User: The target is a Tox-REase-5 domain-containing protein from Bacteroidota.

Target sequence: MAEAGAKRGIAETMEQLAKKEGGNIAKVTDGSIDEIAEQVVKKPTYRIGESDGGPGTWENRHSPQKGADYQKKTTGAPDNTEYVVKTDKMKSGEKKFDGYDPETNTLQDSKDWDKWPPKGDSDWARRRRQQMLDSARKDAEIAQEAGSKLEWHVPTQAKADELADLFDDANIDIDVIVVPK

Starting minibinder: QEAALVAALLRVVHRAFKELYYNPSAEQPLEEKFRGSLAPFDVLDEDVEIFVNYVLTYRARRAKKGKGESLADFRRFALRRVRVFLRLYRARQQ

Predicted starting complex, target first:
Amino acid sequence: MAEAGAKRGIAETMEQLAKKEGGNIAKVTDGSIDEIAEQVVKKPTYRIGESDGGPGTWENRHSPQKGADYQKKTTGAPDNTEYVVKTDKMKSGEKKFDGYDPETNTLQDSKDWDKWPPKGDSDWARRRRQQMLDSARKDAEIAQEAGSKLEWHVPTQAKADELADLFDDANIDIDVIVVPK
Amino acid sequence: QEAALVAALLRVVHRAFKELYYNPSAEQPLEEKFRGSLAPFDVLDEDVEIFVNYVLTYRARRAKKGKGESLADFRRFALRRVRVFLRLYRARQQ
């Protein structure tokens, strides 16, 4: 199986990193870990009209959304709640995100995808992947403009690996995270 | 209780990265280490496997880009990756 090969490849990569950084990870203390843990457990307020310290505001969603159960699971946001960032990169003047995490300053979108984007070498499949990448790049640029990071939640590791490779190749700054259905 | 869970996760990750720093060729039984540390917390094996894969692939991608590992990098990793795990844990507790 490729699992053992992947673990060895990572070990070799970590060897190169260790030589380069000279033990920086060794400066992490138990006190630092406890402090980080306390930050990690904090929750957003999700209060409509408020920002939770971020670049946008929580707002009521006006229309039903497919995948709402997955979005609630992955972002923690209440039903019919989204996080809206003002931007002149959108004709509407705003971009709606599925959530926001103030502790990481990260905008969040949930992609309840089984088979999208399409695979294969057909002209259709390549165009659809490029359209997805163009949209993702725009969203990443909006997040960067707002001073925040962007993460995508997807249901399977296979999908996350595919997207992460596509984003790395295209230099799109979106962190892809697996959240099982 | 959640802070204790997160601290346990972070200590296993931190120890694993330190071991690779001192012995880069060492085999890392991360799943066993995480399951051992997480035993008090009633977590799913599938969630442990996802998190282990995250640790392995995230560090490889950072190293490939020539980025180091500092306290700030470790904090960023912790805040972004472990919060996803925590959301899974919370969803299952409800």

All structures and effects on binding here are computed predictions, not measurements. What does H14K do in the first trial?

Advisor: Predicted affinity is about unchanged, so the starting design remains the running best. In binder helix 1, H14 lies against target I25 and V28 and hydrogen bonds to the I25 backbone. Lysine touches target A26 and bonds to the V28 backbone, apparently an even trade.

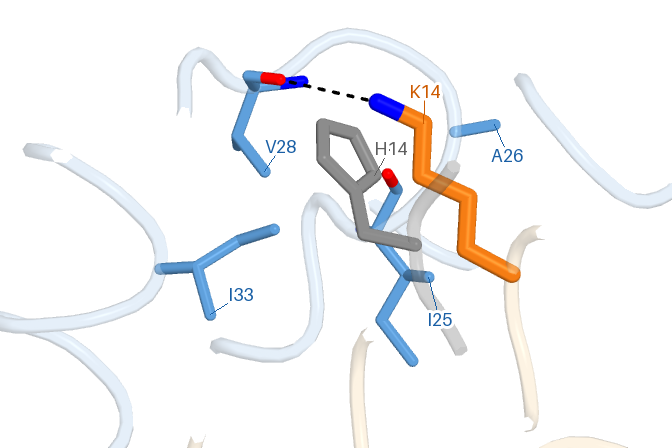
H14K beside target I25, A26 and V28, with the old side chain gray, the new one orange and target residues blue. The close-ups each come from a single predicted structure, whose polar contacts are dashed; only those that persist from model to model count as bonds in the text.

User: What about K65R+R76D?

Advisor: The pair gives a large predicted gain and becomes the running best. In binder helix 3, K65 forms a salt bridge with target D168, while arginine's broader charged group reaches D165 as well. In helix 4, R76 only grazes the similarly charged target K149, whereas aspartate forms a salt bridge with it. Both replacements improve the charge match, but neither can be credited separately.

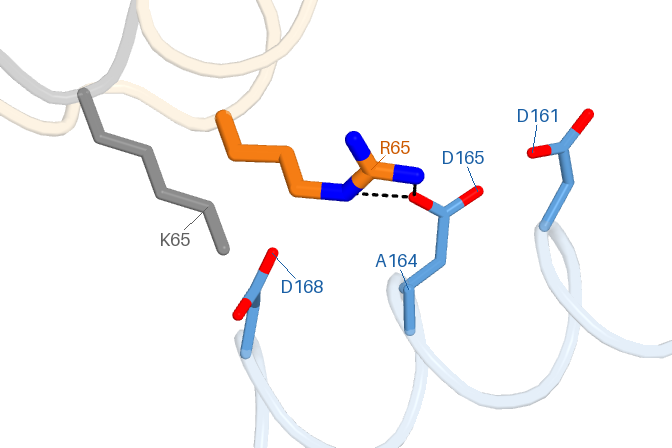
K65R near target D165 and D168, with the old binder laid onto the new pose.

User: Building on that, how does L10V+R61K fare?

Advisor: It comes out behind in the prediction. Binder L10, in helix 1, rests on target I33, I36 and A37, and the shorter valine loses A37. In helix 3, R61 pairs with target D161, but lysine pairs with D175 instead, and the binder shifts. Either thinner packing or the relocated salt bridge could be responsible.

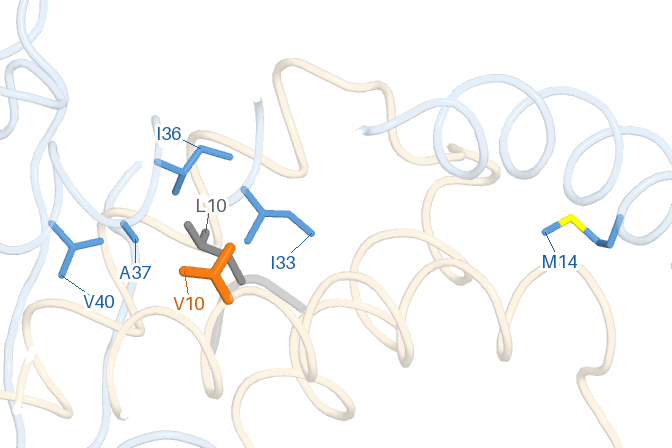
L10V among target I33, I36 and A37.

User: And T57R?

Advisor: That brings a large predicted loss. T57, in binder helix 3, has no lasting contact with the target. Arginine lies against target Q157 and forms a salt bridge with D161. These contacts look favorable and do not explain the result.

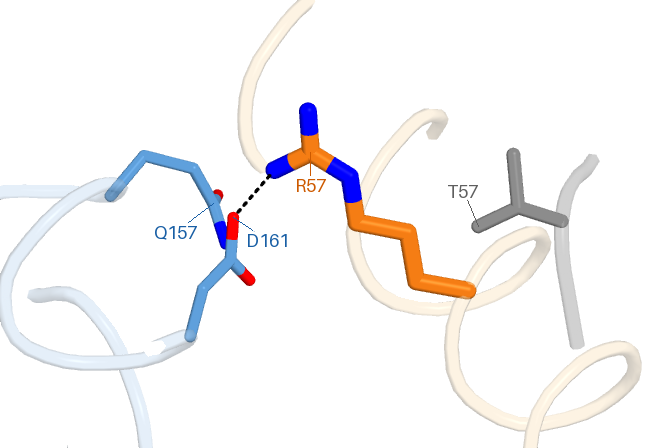
T57R near target Q157 and D161, with the old binder superimposed on the new pose.

User: What happens with L86F?

Advisor: Predicted affinity is much lower. Both side chains sit against target V41 from binder helix 4. Next door, however, binder R87 loses its salt bridge with target E151 and moves its backbone hydrogen bond from target T74 to T75. The bulky ring finds no new partner and may disturb its surroundings.

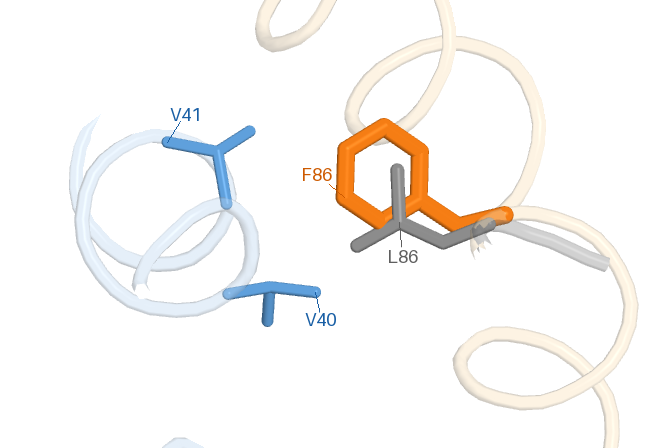
L86F beside target V40 and V41.

User: How does Y54N+T57R do?

Advisor: It is roughly level with the running best in the prediction and is not kept. In binder helix 3, Y54 rests on target V178, which asparagine only brushes. R57 again reaches target Q157 and D161. The contacts leave unclear why the large loss seen with T57R alone disappears.

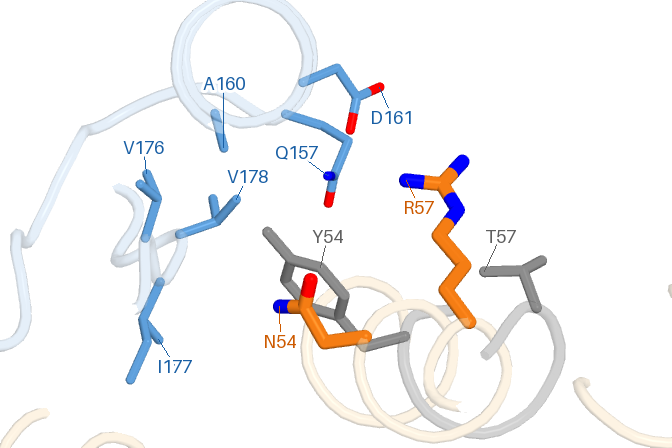
Y54N+T57R near target Q157, D161 and V178.

User: What does R83K do?

Advisor: It gives a predicted loss. From binder helix 4, R83 hydrogen bonds to the backbone of target V40 and K42 and pairs with D101. Lysine keeps the V40 and D101 interactions and adds a salt bridge to target E103, but drops the K42 bond. Arginine's ability to donate hydrogen bonds in several directions seems to matter beyond its charge.

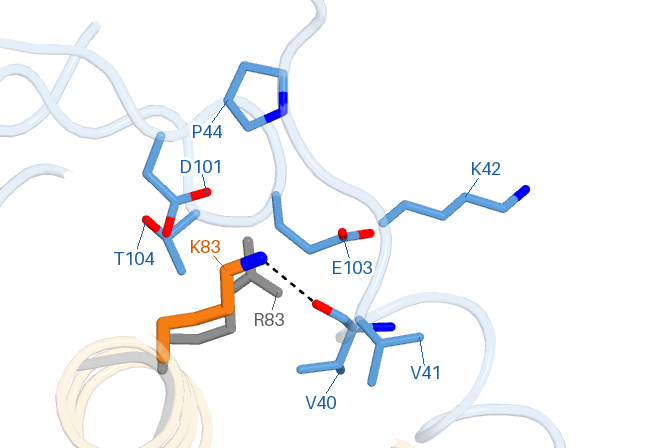
R83K among target V40, K42, D101 and E103.

User: What if H14K is made on the design carrying K65R+R76D?

Advisor: The prediction hardly moves, so histidine stays. Here binder H14 touches target V28 and I33. Lysine touches I25 and V28 and bonds to the V28 backbone, while the binder shifts and its R11 loses a backbone bond to target D30. The position appears to accept either residue.

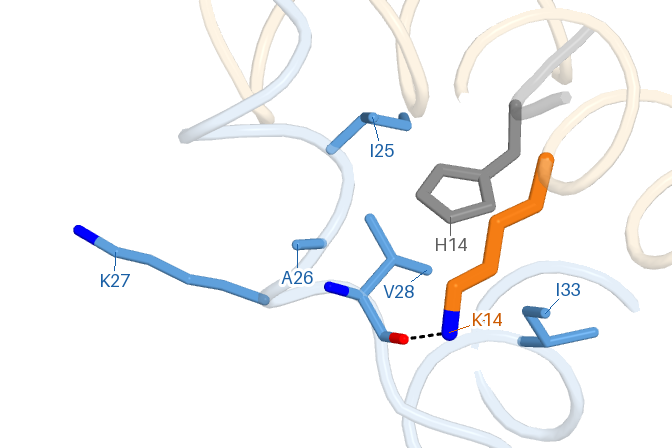
H14K near target I25, V28 and I33.

User: And V6A+T57R?

Advisor: There is no clear predicted change, and the running best stands. V6, in binder helix 1, covers target A37, V40 and V41, while the smaller alanine reaches only A37. R57 again pairs with target D161, and binder R61 gains contacts with target A164 and D168. The cost of T57R seems to depend on what accompanies it.

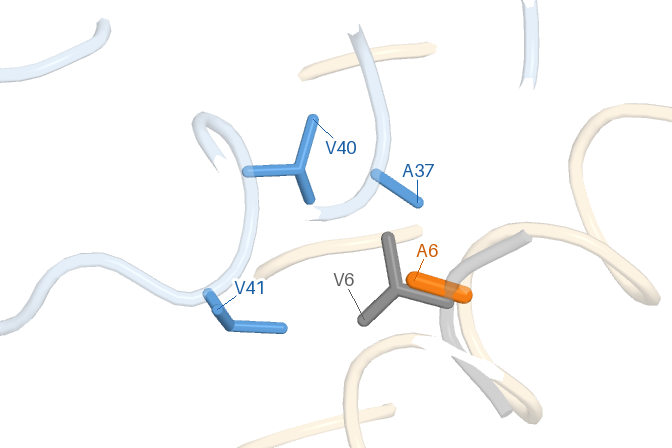
V6A facing target A37, V40 and V41.

User: What comes of R80Y+L88R?

Advisor: The design falls far behind in the prediction. Both positions lie in binder helix 4. Tyrosine trades the salt bridge between R80 and target D175 for a hydrogen bond to E151. L88 lies against target K73, V179 and P180; arginine leaves K73 and bonds to the V178 backbone. The binder also moves. Losing the charge pair or putting a charge on a nonpolar patch could each be costly.

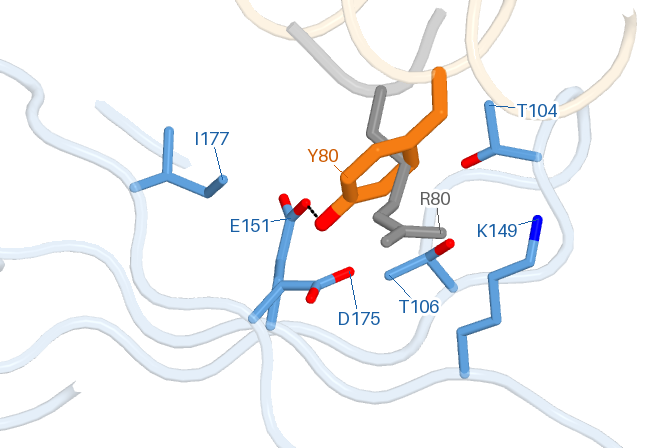
R80Y among target T104, T106, E151 and D175.

User: What about Y54N by itself?

Advisor: Predicted affinity is lower. Like tyrosine, asparagine touches target V178, and it adds a hydrogen bond to that residue's backbone as the binder shifts. Losing the ring may matter, though only in some settings: Y54N and T57R each lose alone yet come out level together, so their effects do not simply add.

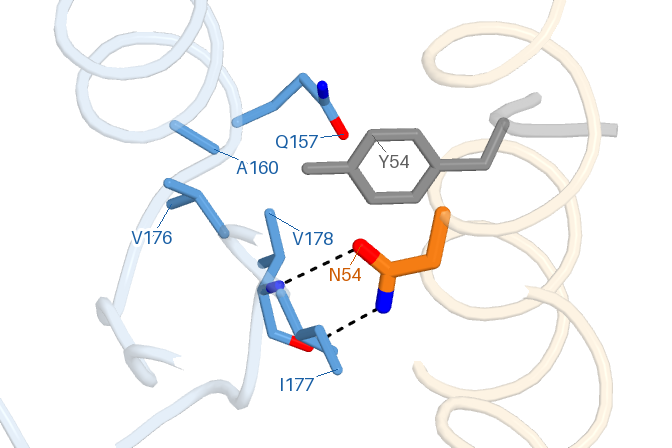
Y54N beside target Q157, I177 and V178.

User: How does V6I+R80K compare?

Advisor: A large predicted loss follows. Despite being bigger than valine, isoleucine keeps only target A37, losing V40 and V41. Lysine preserves the salt bridge to target D175 but exchanges R80's contacts with T104 and K149 for I177. Binder R81 meanwhile loses its hold on target D175 and I177. Both replacements look conservative, and this trial cannot divide the blame.

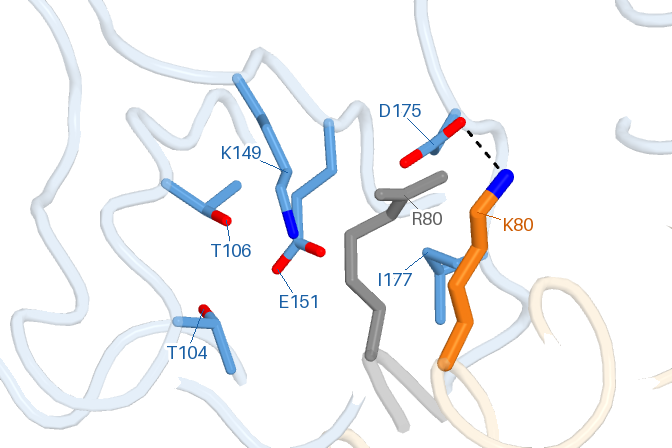
R80K near target T104, K149, D175 and I177.

User: What does Y54F do?

Advisor: It comes out ahead in the prediction and joins K65R+R76D in the running best. Phenylalanine keeps the ring without the hydroxyl and, unlike the tyrosine on target V178, has no persistent target contact. The binder settles differently, with its N53 meeting target Q157 and its R61 gaining target A164 and D165, while some helix 1 contacts lapse. The benefit may therefore be indirect, through the seating of helix 3.

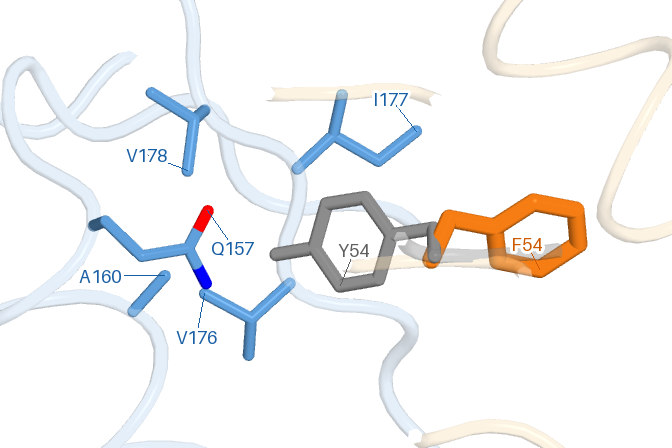
Y54F near target Q157, A160 and V178.

User: From there, what about R61L?

Advisor: Predicted affinity drops sharply. Binder R61 now forms salt bridges with D161, D165 and D168 along an acidic target helix. Leucine is shorter and uncharged, and does not engage the target steadily. Binder K64 picks up a salt bridge to target D168, which apparently cannot compensate.

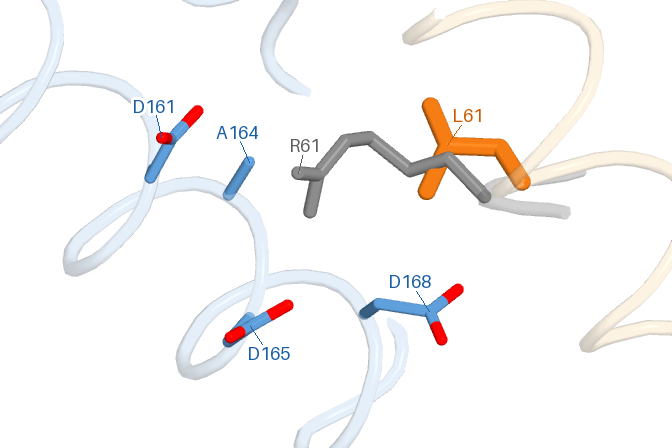
R61L facing target D161, A164, D165 and D168.

User: And L79I?

Advisor: This trial ends far behind in the prediction. L79, in binder helix 4, only skims target I36, V40 and T104, while isoleucine nestles against M14, I36 and V40. Those added contacts do not account for a loss. Isoleucine's branching near the backbone suits helices less well, and binder I50 loses target V178, but either explanation is tentative.

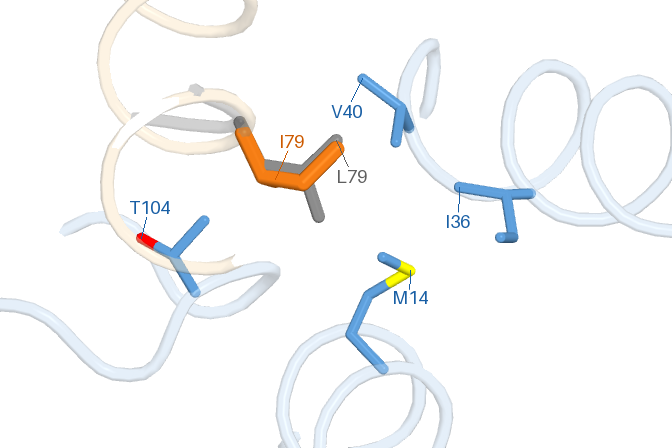
L79I among target M14, I36, V40 and T104.

User: How does R90D fare?

Advisor: The predicted loss is large. R90, in binder helix 4, hydrogen bonds to the backbone of target V41 and lies against K43 despite their like charges. Aspartate forms a salt bridge with K43 but loses the backbone bond. The binder shifts, and its E46, I50 and N53 lose contacts with target P180, V178 and Q157, respectively. The backbone bond may be worth more than resolving the charge conflict.

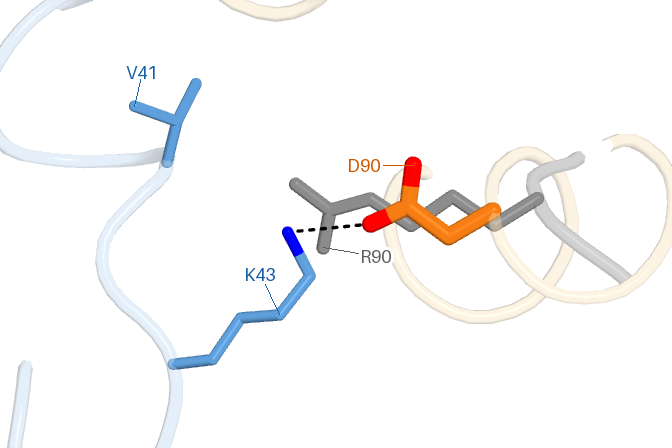
R90D beside target V41 and K43.

User: What happens with L79Y+L86Q?

Advisor: Predicted affinity is far lower. Tyrosine rests on target T104, which L79 only grazed. Glutamine gives up L86's nonpolar contact with target V41 for a hydrogen bond to the V40 backbone, and binder R87 loses its bond to the backbone of target T75. Either replacement could be the cause, as both positions are also sensitive when changed alone.

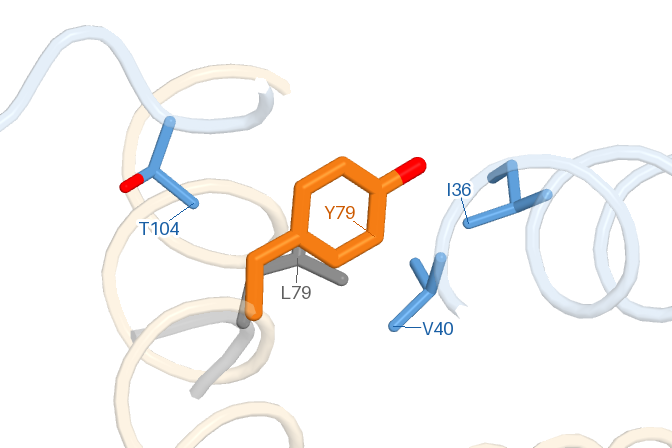
L79Y near target I36, V40 and T104.

User: And E46Y+L88Q?

Advisor: The pair comes out well behind, a large predicted loss. In binder helix 3, tyrosine touches target P180 just as E46 does. Glutamine keeps L88's contact with target V179, loses K73 and bonds to the P180 backbone. Binder R81 also loses its salt bridge with target D175. A nonpolar residue may suit position 88 better, though it is never changed alone.

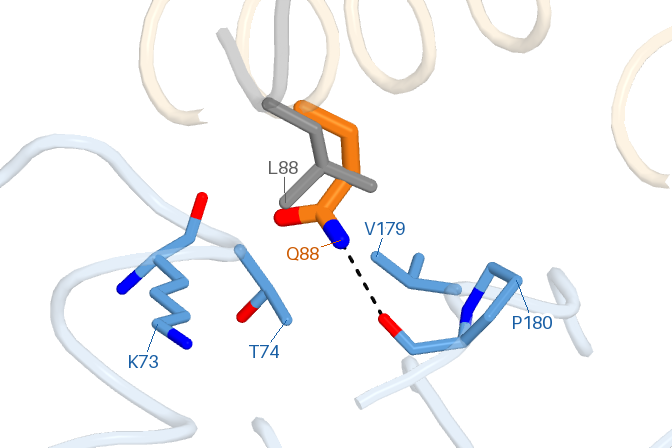
L88Q among target K73, V179 and P180.

User: Which design is best overall, and what does this target want from a binder?

Advisor: The best carries Y54F+K65R+R76D. Its predicted affinity is much higher than the starting design's, and its interface is modelled with confidence.

Final sequence: QEAALVAALLRVVHRAFKELYYNPSAEQPLEEKFRGSLAPFDVLDEDVEIFVNFVLTYRARRAKRGKGESLADFRDFALRRVRVFLRLYRARQQ

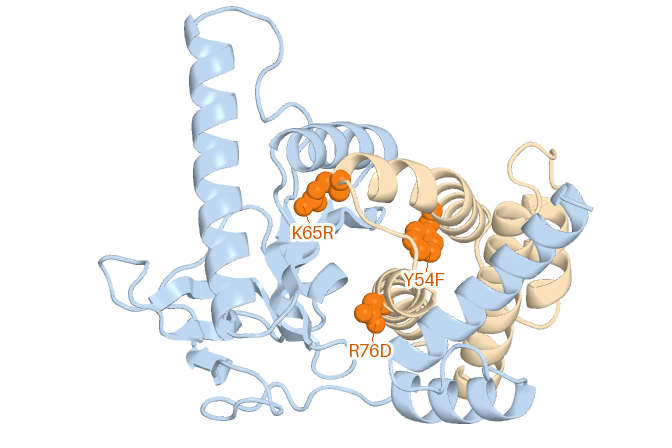
The final complex, with the target pale blue, the binder pale orange and side chains that differ from the start as orange spheres.

The predictions favor arginines on binder helix 3, at 61 and 65, facing the target's acidic D161, D165 and D168. Aspartate at binder 76 arrives together with R65, but its salt bridge to target K149 is absent from the final interface, so its share is uncertain. At binder 54, phenylalanine does better than tyrosine or asparagine.

On binder helix 4, they favor arginines that hydrogen bond to the target backbone: R83 to V40 and K42, and R90 to V41. Binder R81 and R87 make similar bonds but are untested. R80, paired with target D175, seems worth keeping, though it is changed only alongside other replacements.

For nonpolar contacts, they favor keeping binder L86 on target V41 and leucine at 79, despite its light contact. Less directly, they support binder L10 on target I33 and I36, and L88 on target V179. Binder position 14 accepts histidine or lysine.

The predictions argue against removing the charge at 61, reversing it at 90, using lysine at 83, putting isoleucine at 79 or phenylalanine at 86, and adding arginine at 57 on its own. A new salt bridge or closer packing does not ensure a predicted gain, especially when existing contacts give way.